Minibinder variants against the putative glutamine amidotransferase-like protein L716

The target was the putative glutamine amidotransferase-like protein L716 from Megamimivirinae, and the sequence used may represent one domain of it. Its binding site spanned strands, loops and helices, and offered a mixture of aromatic, aliphatic and polar groups.

Target sequence: MLLIIQNGYITPYIYRYLDEDYEIIKSFNVDVTTMDLDKYSVVIILGGYQSVVDINKYSYLLKVIELIKKCLTVKKPLFGICLGFQLIAYALGCEIKSSGKLNVGYDTTILGYDNVFRCHIDYIIPNDSVEVLEYFDNMPYLYKHDNHVYGIQCHPDIAPECIKKYSNHIESYDYAAANKDSINKTNAIIIKYILNLLRDSIKKD

Starting binder, 79 residues: MTKLAKKLLKIMKDHNKETSNVIKGKKDLKTLQKDDEEQSKLVKKFLKEMLEEIKGKSEEERQKVLNQIIVILFYSGKP

Predicted complex (target, then binder):
Amino acid sequence: MLLIIQNGYITPYIYRYLDEDYEIIKSFNVDVTTMDLDKYSVVIILGGYQSVVDINKYSYLLKVIELIKKCLTVKKPLFGICLGFQLIAYALGCEIKSSGKLNVGYDTTILGYDNVFRCHIDYIIPNDSVEVLEYFDNMPYLYKHDNHVYGIQCHPDIAPECIKKYSNHIESYDYAAANKDSINKTNAIIIKYILNLLRDSIKKD
Amino acid sequence: MTKLAKKLLKIMKDHNKETSNVIKGKKDLKTLQKDDEEQSKLVKKFLKEMLEEIKGKSEEERQKVLNQIIVILFYSGKP
Repeated sequence: MLLIIQNGYITPYIYRYLDEDYEIIKSFNVDVTTMDLDKYSVVIILGGYQSVVDINKYSYLLKVIELIKKCLTVKKPLFGICLGFQLIAYALGCEIKSSGKLNVGYDTTILGYDNVFRCHIDYIIPNDSVEVLEYFDNMPYLYKHDNHVYGIQCHPDIAPECIKKYSNHIESYDYAAANKDSINKTNAIIIKYILNLLRDSIKKD
Repeated sequence: MTKLAKKLLKIMKDHNKETSNVIKGKKDLKTLQKDDEEQSKLVKKFLKEMLEEIKGKSEEERQKVLNQIIVILFYSGKP
């Protein structure tokens, strides 16, 4: 069973890309440190609108950091996406900085797949705890820590339906509307690939 | 501006207090879809009212307001 931590208001349509049962928990409404980690095979930390630079402003994100640190201590397989990528890196001692612009669109290449969605302002400065596997646009986009932690800065978790016309990024809306099957196929491949790497880390224990 | 962002975030926060805090597998998929539809209606209503308030502003000023929506929906960062 997967534990999925929702930090923002984007509908978690990531479930389309999953092959096992899951529970989705809203971090802003539930103290995530009360979750029994033994119940779950992998913990997934989703994106959100918040900035790690202002983390003390969000008491519930401090609880997400506590959950992350517990996962690191007990070697619970852990996957971070966008804000989750930044929160895990922060817990590993990385600095988080602003790029000064909104990095948005279906322009990301990751794991040999083109046209992956991205939407972020902040990026990580890697340290010795973070092995950067891929860079995009001169920023870390895929990293690991040991065999049980992966982070991805872009959004293979965002289904085409999440790109609403009213979001006012017309290029992303048009691409999502025209390429639903391709986006869902690529998203599923990337999500399943990383989850398989994390499941294989359990076998070594 | 942060004031408009705070108003939209409050609308979304208040909606998400009325929705399930826990989604468990396939049994709750209809709940997830309903919550998504209701949230979209609230955001569309906010945008319609806000766009009427800024009607007559320059295209640049209207685009600035609309760019705040994408930041709030996906990722909020400070310069």

All structures and outcomes here were predicted by computation, and none was measured in an experiment.

In the starting complex, the binder's first helix lay against target Y9, and the following loop ran along the target strand from Y22 to K26. The second helix met target T11, Y13, Y15 and Y166. The third reached target L102, F117 and I163, and the tail extended to target Y49 and D54. Each mutant carried one substitution and was compared with the parent, meaning the best design up to that point.

1. K to R at position 78, in the binder's tail, made the modelled interaction far weaker. The lysine had formed a salt bridge with target D54, whereas the mutant could not be placed reliably on the target. Arginine keeps the positive charge, so its broader end group may have been the difficulty. The starting design remained the parent.

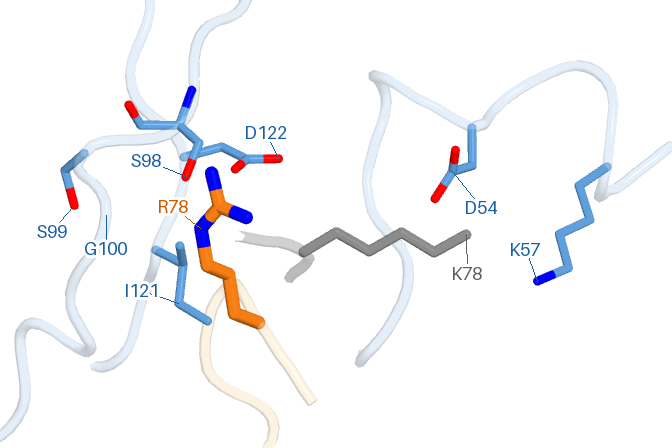
K to R at position 78, overlaid on the parent's pose near target D54, K57 and D122, with the old side chain in gray, the new one in orange and target residues in blue. Each close-up shows one of several predicted models, with close polar atoms joined by dashes; the discussion ignores those that don't recur across predictions.

2. L to N at position 9, in the first helix, greatly weakened the modelled interaction and was dropped. Leucine had rested against target Y9 and Y49, and no dependable arrangement of the complex emerged with asparagine. A polar amide was probably a poor replacement for a hydrophobic side chain beside these aromatic rings.

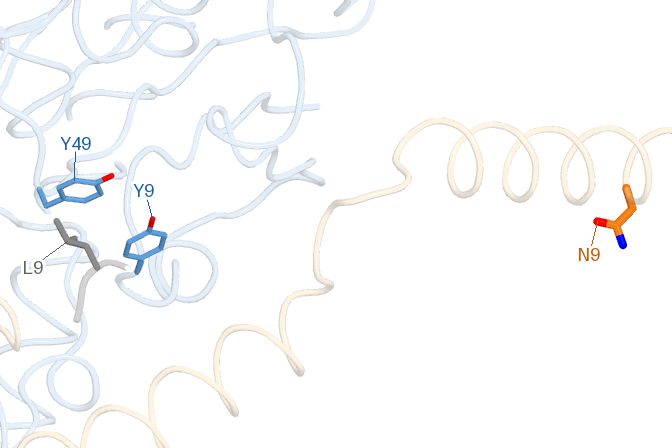
L to N at position 9, overlaid on the parent's pose, with target Y9 and Y49.

3. With M to F at position 12, also in the first helix, the modelled interaction became weaker. Both side chains touched target Y9, but the binder shifted. Binder K24 gained a salt bridge with target E23, and binder Y75 gained backbone hydrogen bonds with target Y9 and I10, while binder D36 lost its hold on target T11 and Y13. The rigid ring may have been unable to fit where flexible methionine had without displacing the binder. Methionine was kept.

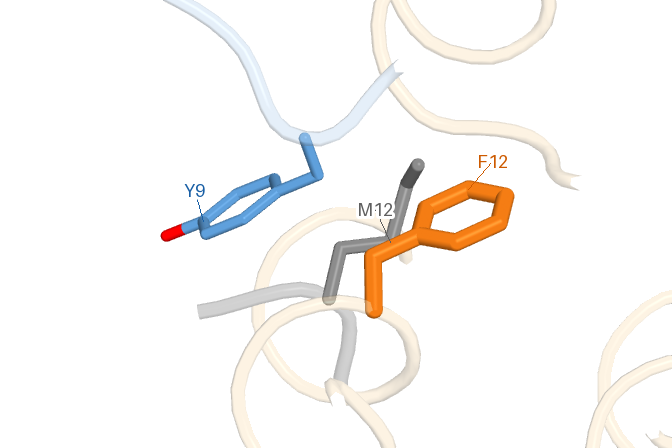
M to F at position 12, beside target Y9.

4. Q to F at position 33, in the second helix, left the modelled interaction much weaker. Glutamine had only grazed target Y15, yet the mutant had no trustworthy placement. The loss of so slight a contact did not explain the result, although the ring's bulk may have interfered. The parent was retained.

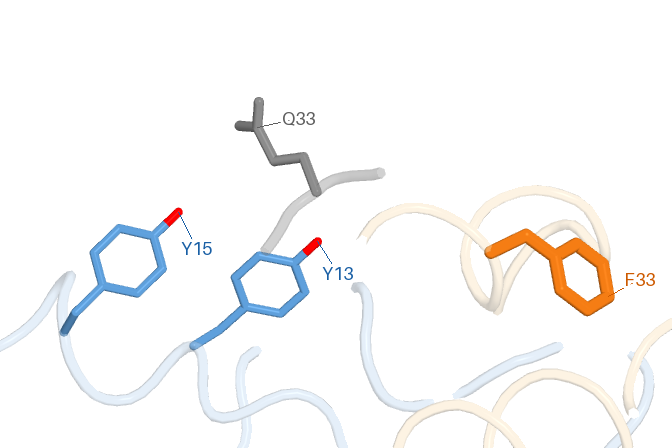
Q to F at position 33, overlaid on the parent's pose, with target Y13 and Y15.

5. G to Y at position 25, in the loop after the first helix, left the modelled interaction about the same. Tyrosine preserved the backbone-to-backbone hydrogen bond with target Y22 and lay against target D21 and Y22, but another hydrogen bond to Y22 disappeared. Some contacts of the second helix also moved from target K164 and Y166 to K165. Gains and losses apparently balanced, and the substitution was not carried forward.

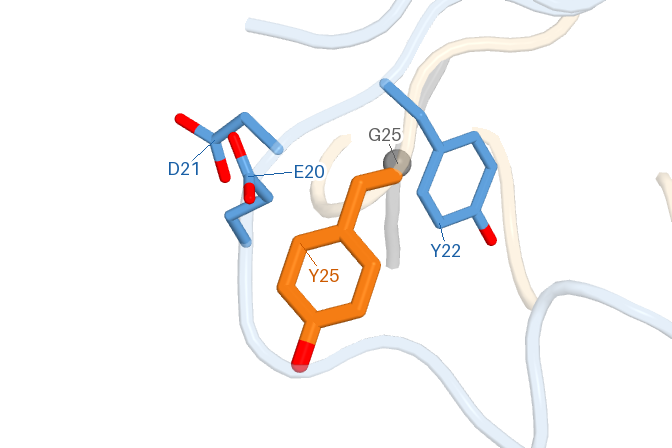
G to Y at position 25, with target E20, D21 and Y22.

6. V to I at position 22, in the same loop, made the modelled interaction far stronger. Like valine, isoleucine sat against target I25, and its extra carbon may have filled that hydrophobic spot better while keeping a branched shape suited to strand pairing. Binder N16 gained a backbone hydrogen bond to target K26, and binder K26 gained one to target D21, along with close contact there. The binder gave up the packing of I23 against target I24, a hydrogen bond from G25 to target Y22, and the salt bridge from D36 to target K164. This mutant became the parent.

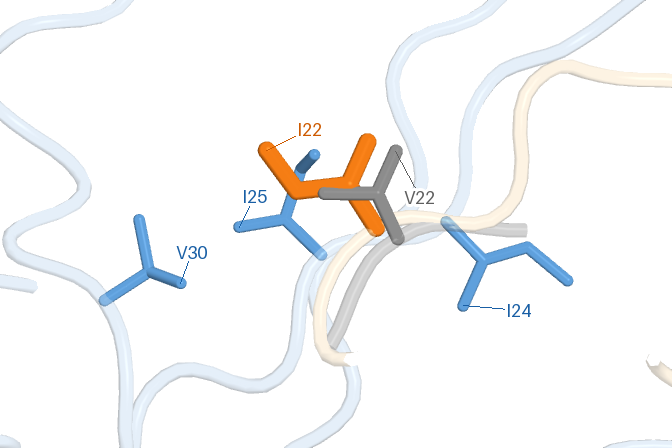
V to I at position 22, with target I24, I25 and V30.

7. Q to V at position 39, in the second helix, weakened the modelled interaction and was not kept. Glutamine had hydrogen-bonded to the backbone of target Y9 and to both the backbone and side chain of T11, while touching I10. Valine only brushed target Y9 and I10, and among other changes binder D36 lost a salt bridge with target K165. This position seemed to need reach and hydrogen-bonding groups, which valine's side chain lacks.

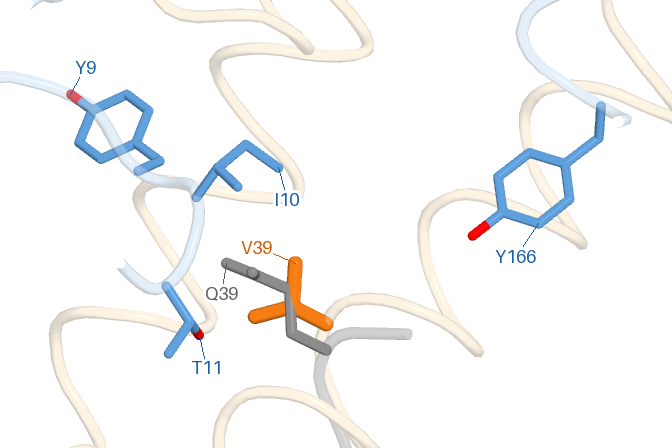
Q to V at position 39, with target Y9, I10, T11 and Y166.

8. After G to Q at loop position 25, the modelled interaction was far weaker, so glycine stayed. It had paired with the backbone of target Y22, while the mutant's position on the target was uncertain. Simple lack of room was an unconvincing explanation, because the larger tyrosine had been tolerated, albeit in the earlier parent. The contacts left the cause open.

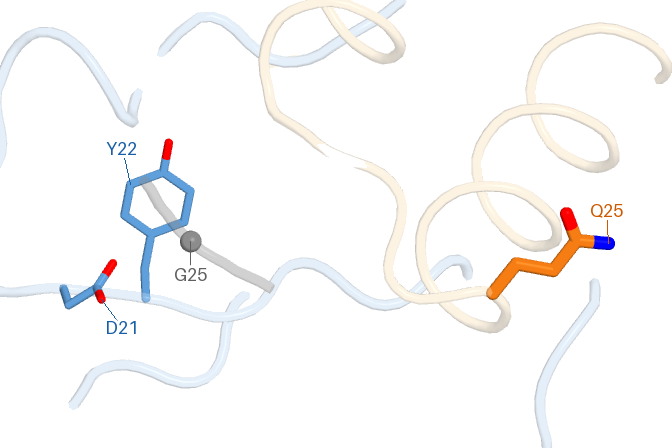
G to Q at position 25, overlaid on the parent's pose, with target D21 and Y22.

9. L to N at position 47, in the second helix, made little difference to the modelled interaction. Leucine had leaned on target Y166, whereas asparagine touched and hydrogen-bonded to target N168. Binder Q39 switched hydrogen bonds from target T11 to Y166, and binder K44 lost its packing against target K165. A nearby polar partner may have made this exchange more tolerable here than at position 9. The parent did not change.

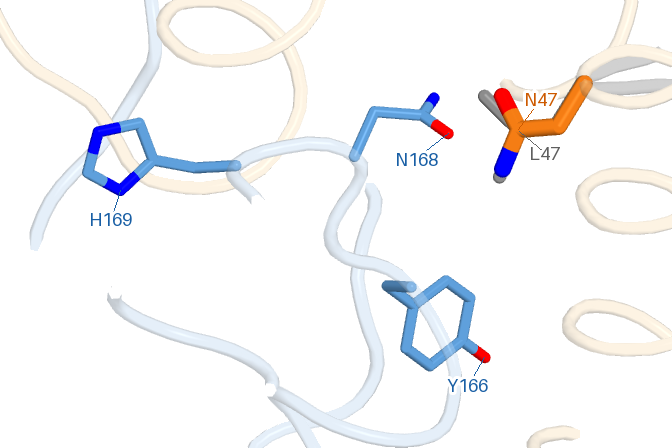
L to N at position 47, with target Y166, N168 and H169.

10. With I to V at loop position 23, the modelled interaction held steady. Both residues paired with target I24 through the backbone, which probably explained why a shorter side chain mattered little. Binder K26 lost its packing against target D21 at no evident cost. Isoleucine was retained.

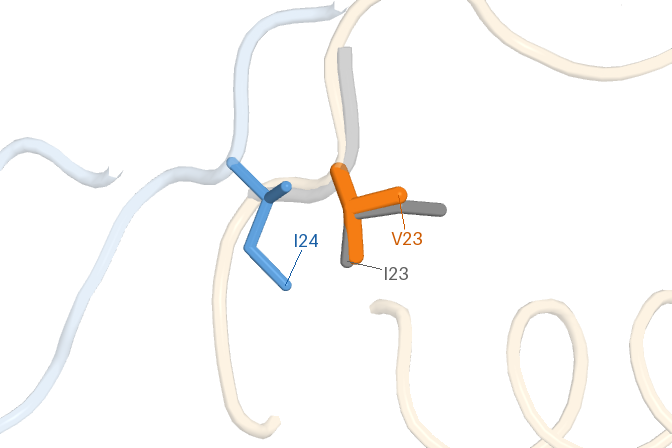
I to V at position 23, beside target I24.

11. I to Q at position 23 left the modelled interaction essentially unchanged and was not adopted. The backbone hydrogen bond with target I24 persisted, and no other contacts changed. Tolerance of a polar residue supported the inference that this position contributed mainly through its backbone.

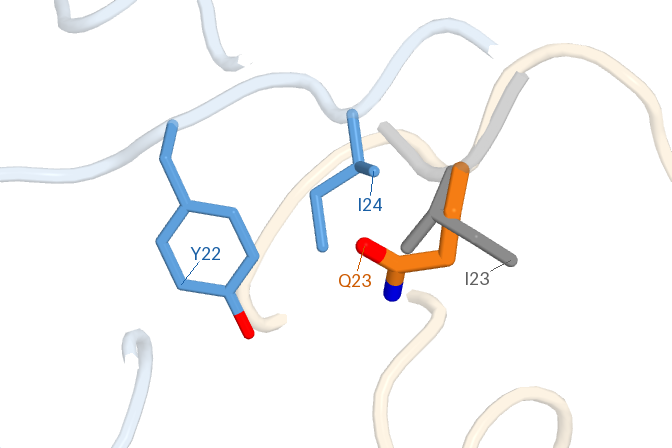
I to Q at position 23, with target Y22 and I24.

12. Y to G at position 75, just past the third helix, strengthened the modelled interaction. Tyrosine had lain against target G47, G48 and H155, whereas glycine formed a backbone hydrogen bond with target Y49. Neighbouring binder S76 gained backbone pairing with target C119. Farther away, binder I70 reached target E171, and binder N16 gained a backbone hydrogen bond to target N29. Removing the ring and adding flexibility may have let the tail settle closer to the target's main chain. This mutant, which also carried I22, became the parent.

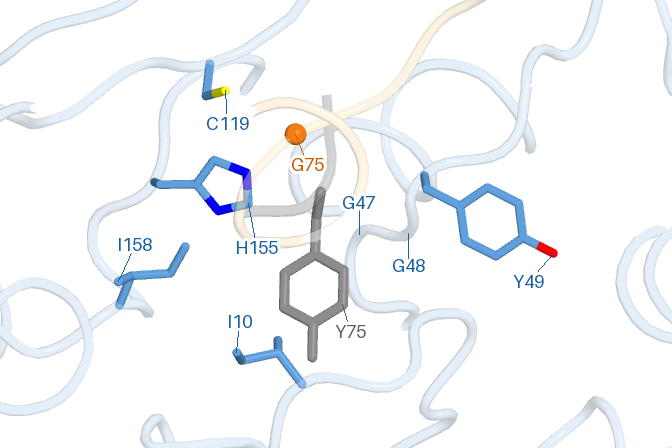
Y to G at position 75, with target G47, G48, Y49, C119 and H155.

13. N to E at position 67, in the third helix, had no appreciable effect on the modelled interaction. Both residues touched target L102, and the new negative charge formed no salt bridge. Binder V71 lost contact with target I121, apparently at little cost. The substitution was set aside.

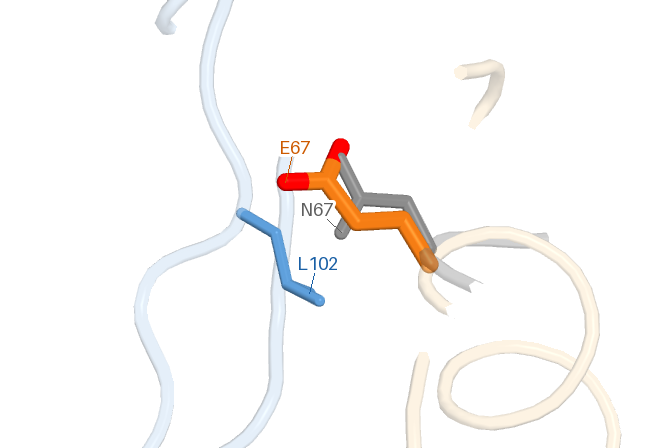
N to E at position 67, beside target L102.

14. K to R at position 17, in the first helix, gave a modelled interaction on a par with the parent's. Either side chain made only glancing contact with target N29, so exchanging one positive residue for another probably had little to disturb. Lysine stayed.

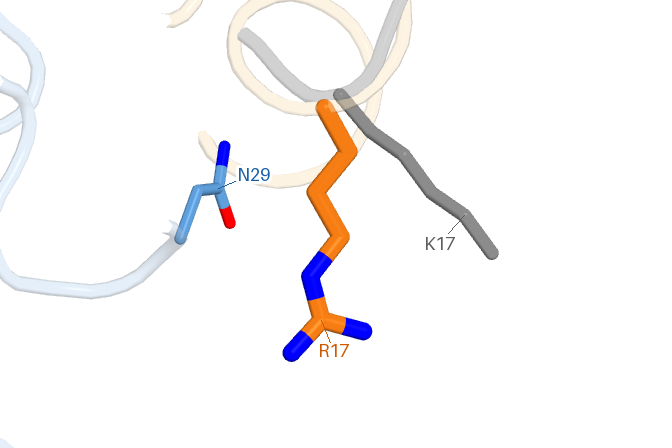
K to R at position 17, near target N29.

15. I to V at position 23, now in the parent carrying G75, produced no clear change in the modelled interaction. Valine kept both the backbone bond and the packing with target I24. Binder K24 gained a salt bridge with target E23 but also approached the like-charged target K39. Binder F74 gained contact with target I10, and binder N16 lost its backbone bond to target N29. These changes may have offset one another, and the parent was kept.

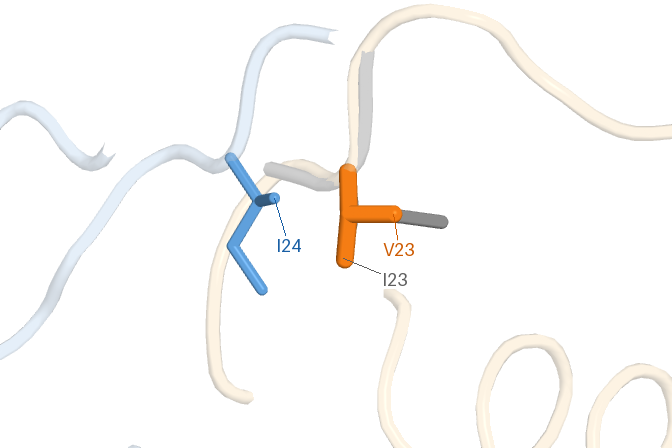
I to V at position 23, shown with target I24.

16. K to Y at position 26, at the start of the binder's second helix, sharply weakened the modelled interaction and was discarded. Lysine had rested against target D21 and made a backbone hydrogen bond to it, while the mutant had no reliable placement. Losing a positive charge near that aspartate, or adding a bulky ring, could have been responsible.

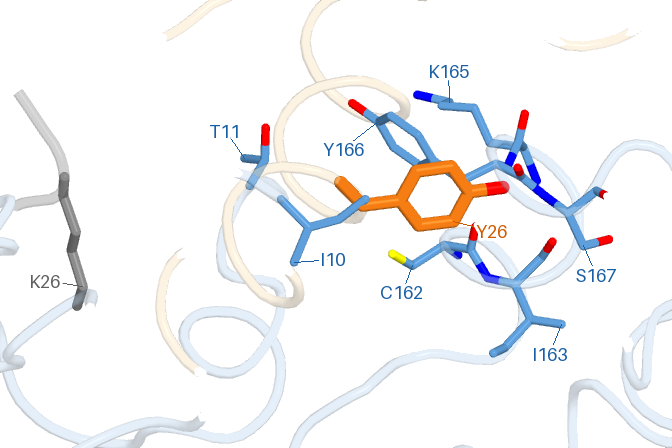
K to Y at position 26, overlaid on the parent's pose, with target residues including I10, T11, K165 and Y166.

17. N to I at position 67, in the third helix, left the modelled interaction about where it had been. Isoleucine maintained the contact with target L102, while binder I70 lost its contact with target E171. Since neither a charged nor a hydrophobic replacement mattered much, this position appeared permissive. The substitution was not carried forward.

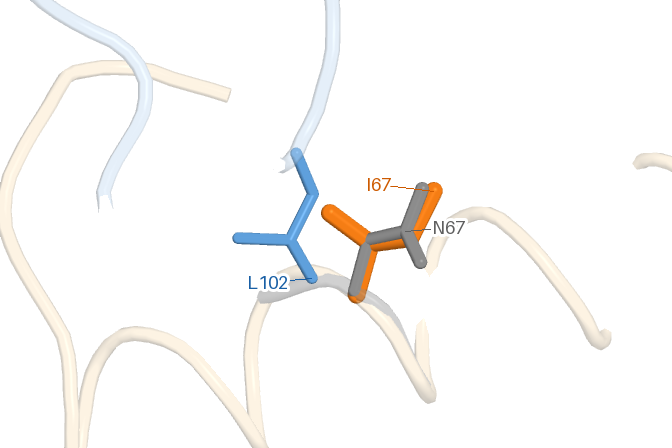
N to I at position 67, beside target L102.

The best design overall was mutant 12, which combined V to I at position 22 with Y to G at position 75. Its modelled interaction was far stronger than the starting design's, and its interface was predicted with confidence.

Final sequence: MTKLAKKLLKIMKDHNKETSNIIKGKKDLKTLQKDDEEQSKLVKKFLKEMLEEIKGKSEEERQKVLNQIIVILFGSGKP

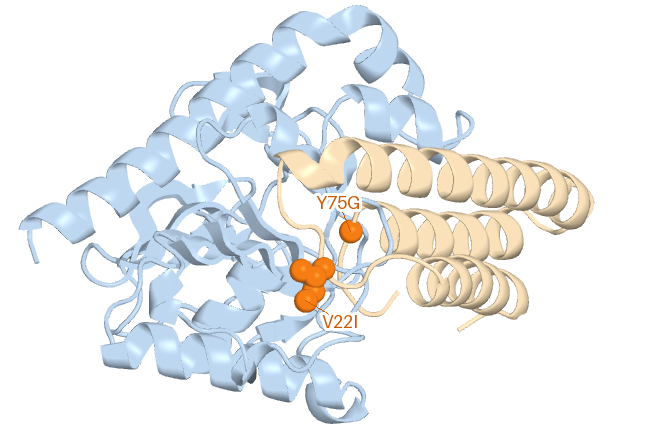
The whole final complex, with the target in pale blue, the binder in pale orange and the substitutions at positions 22 and 75 as orange spheres.

The predictions favored a binder that paired its backbone with the target in two places. In the loop along target Y22 to K26, they preferred isoleucine to valine at binder position 22, against target I25. In the tail, they preferred glycine to tyrosine at position 75, with binder residues 75 to 77 bonding to the backbone of target Y49, Q50, C119 and I121.

On the helices, the predictions favored hydrophobic leucine at 9 and flexible methionine at 12 against target Y9, and hydrogen-bonding glutamine at 39. Lysine was preferred at 26 and at tail position 78, beside target D21 and D54 respectively. Binder N16, D36 and F74 also made extensive contacts, but were never varied. Positions 17, 23, 47 and 67 accepted the replacements tried without benefit. The substitutions to avoid, each predicted to weaken binding, were asparagine at 9, phenylalanine at 12 or 33, glutamine at 25, tyrosine at 26, valine at 39 and arginine at 78.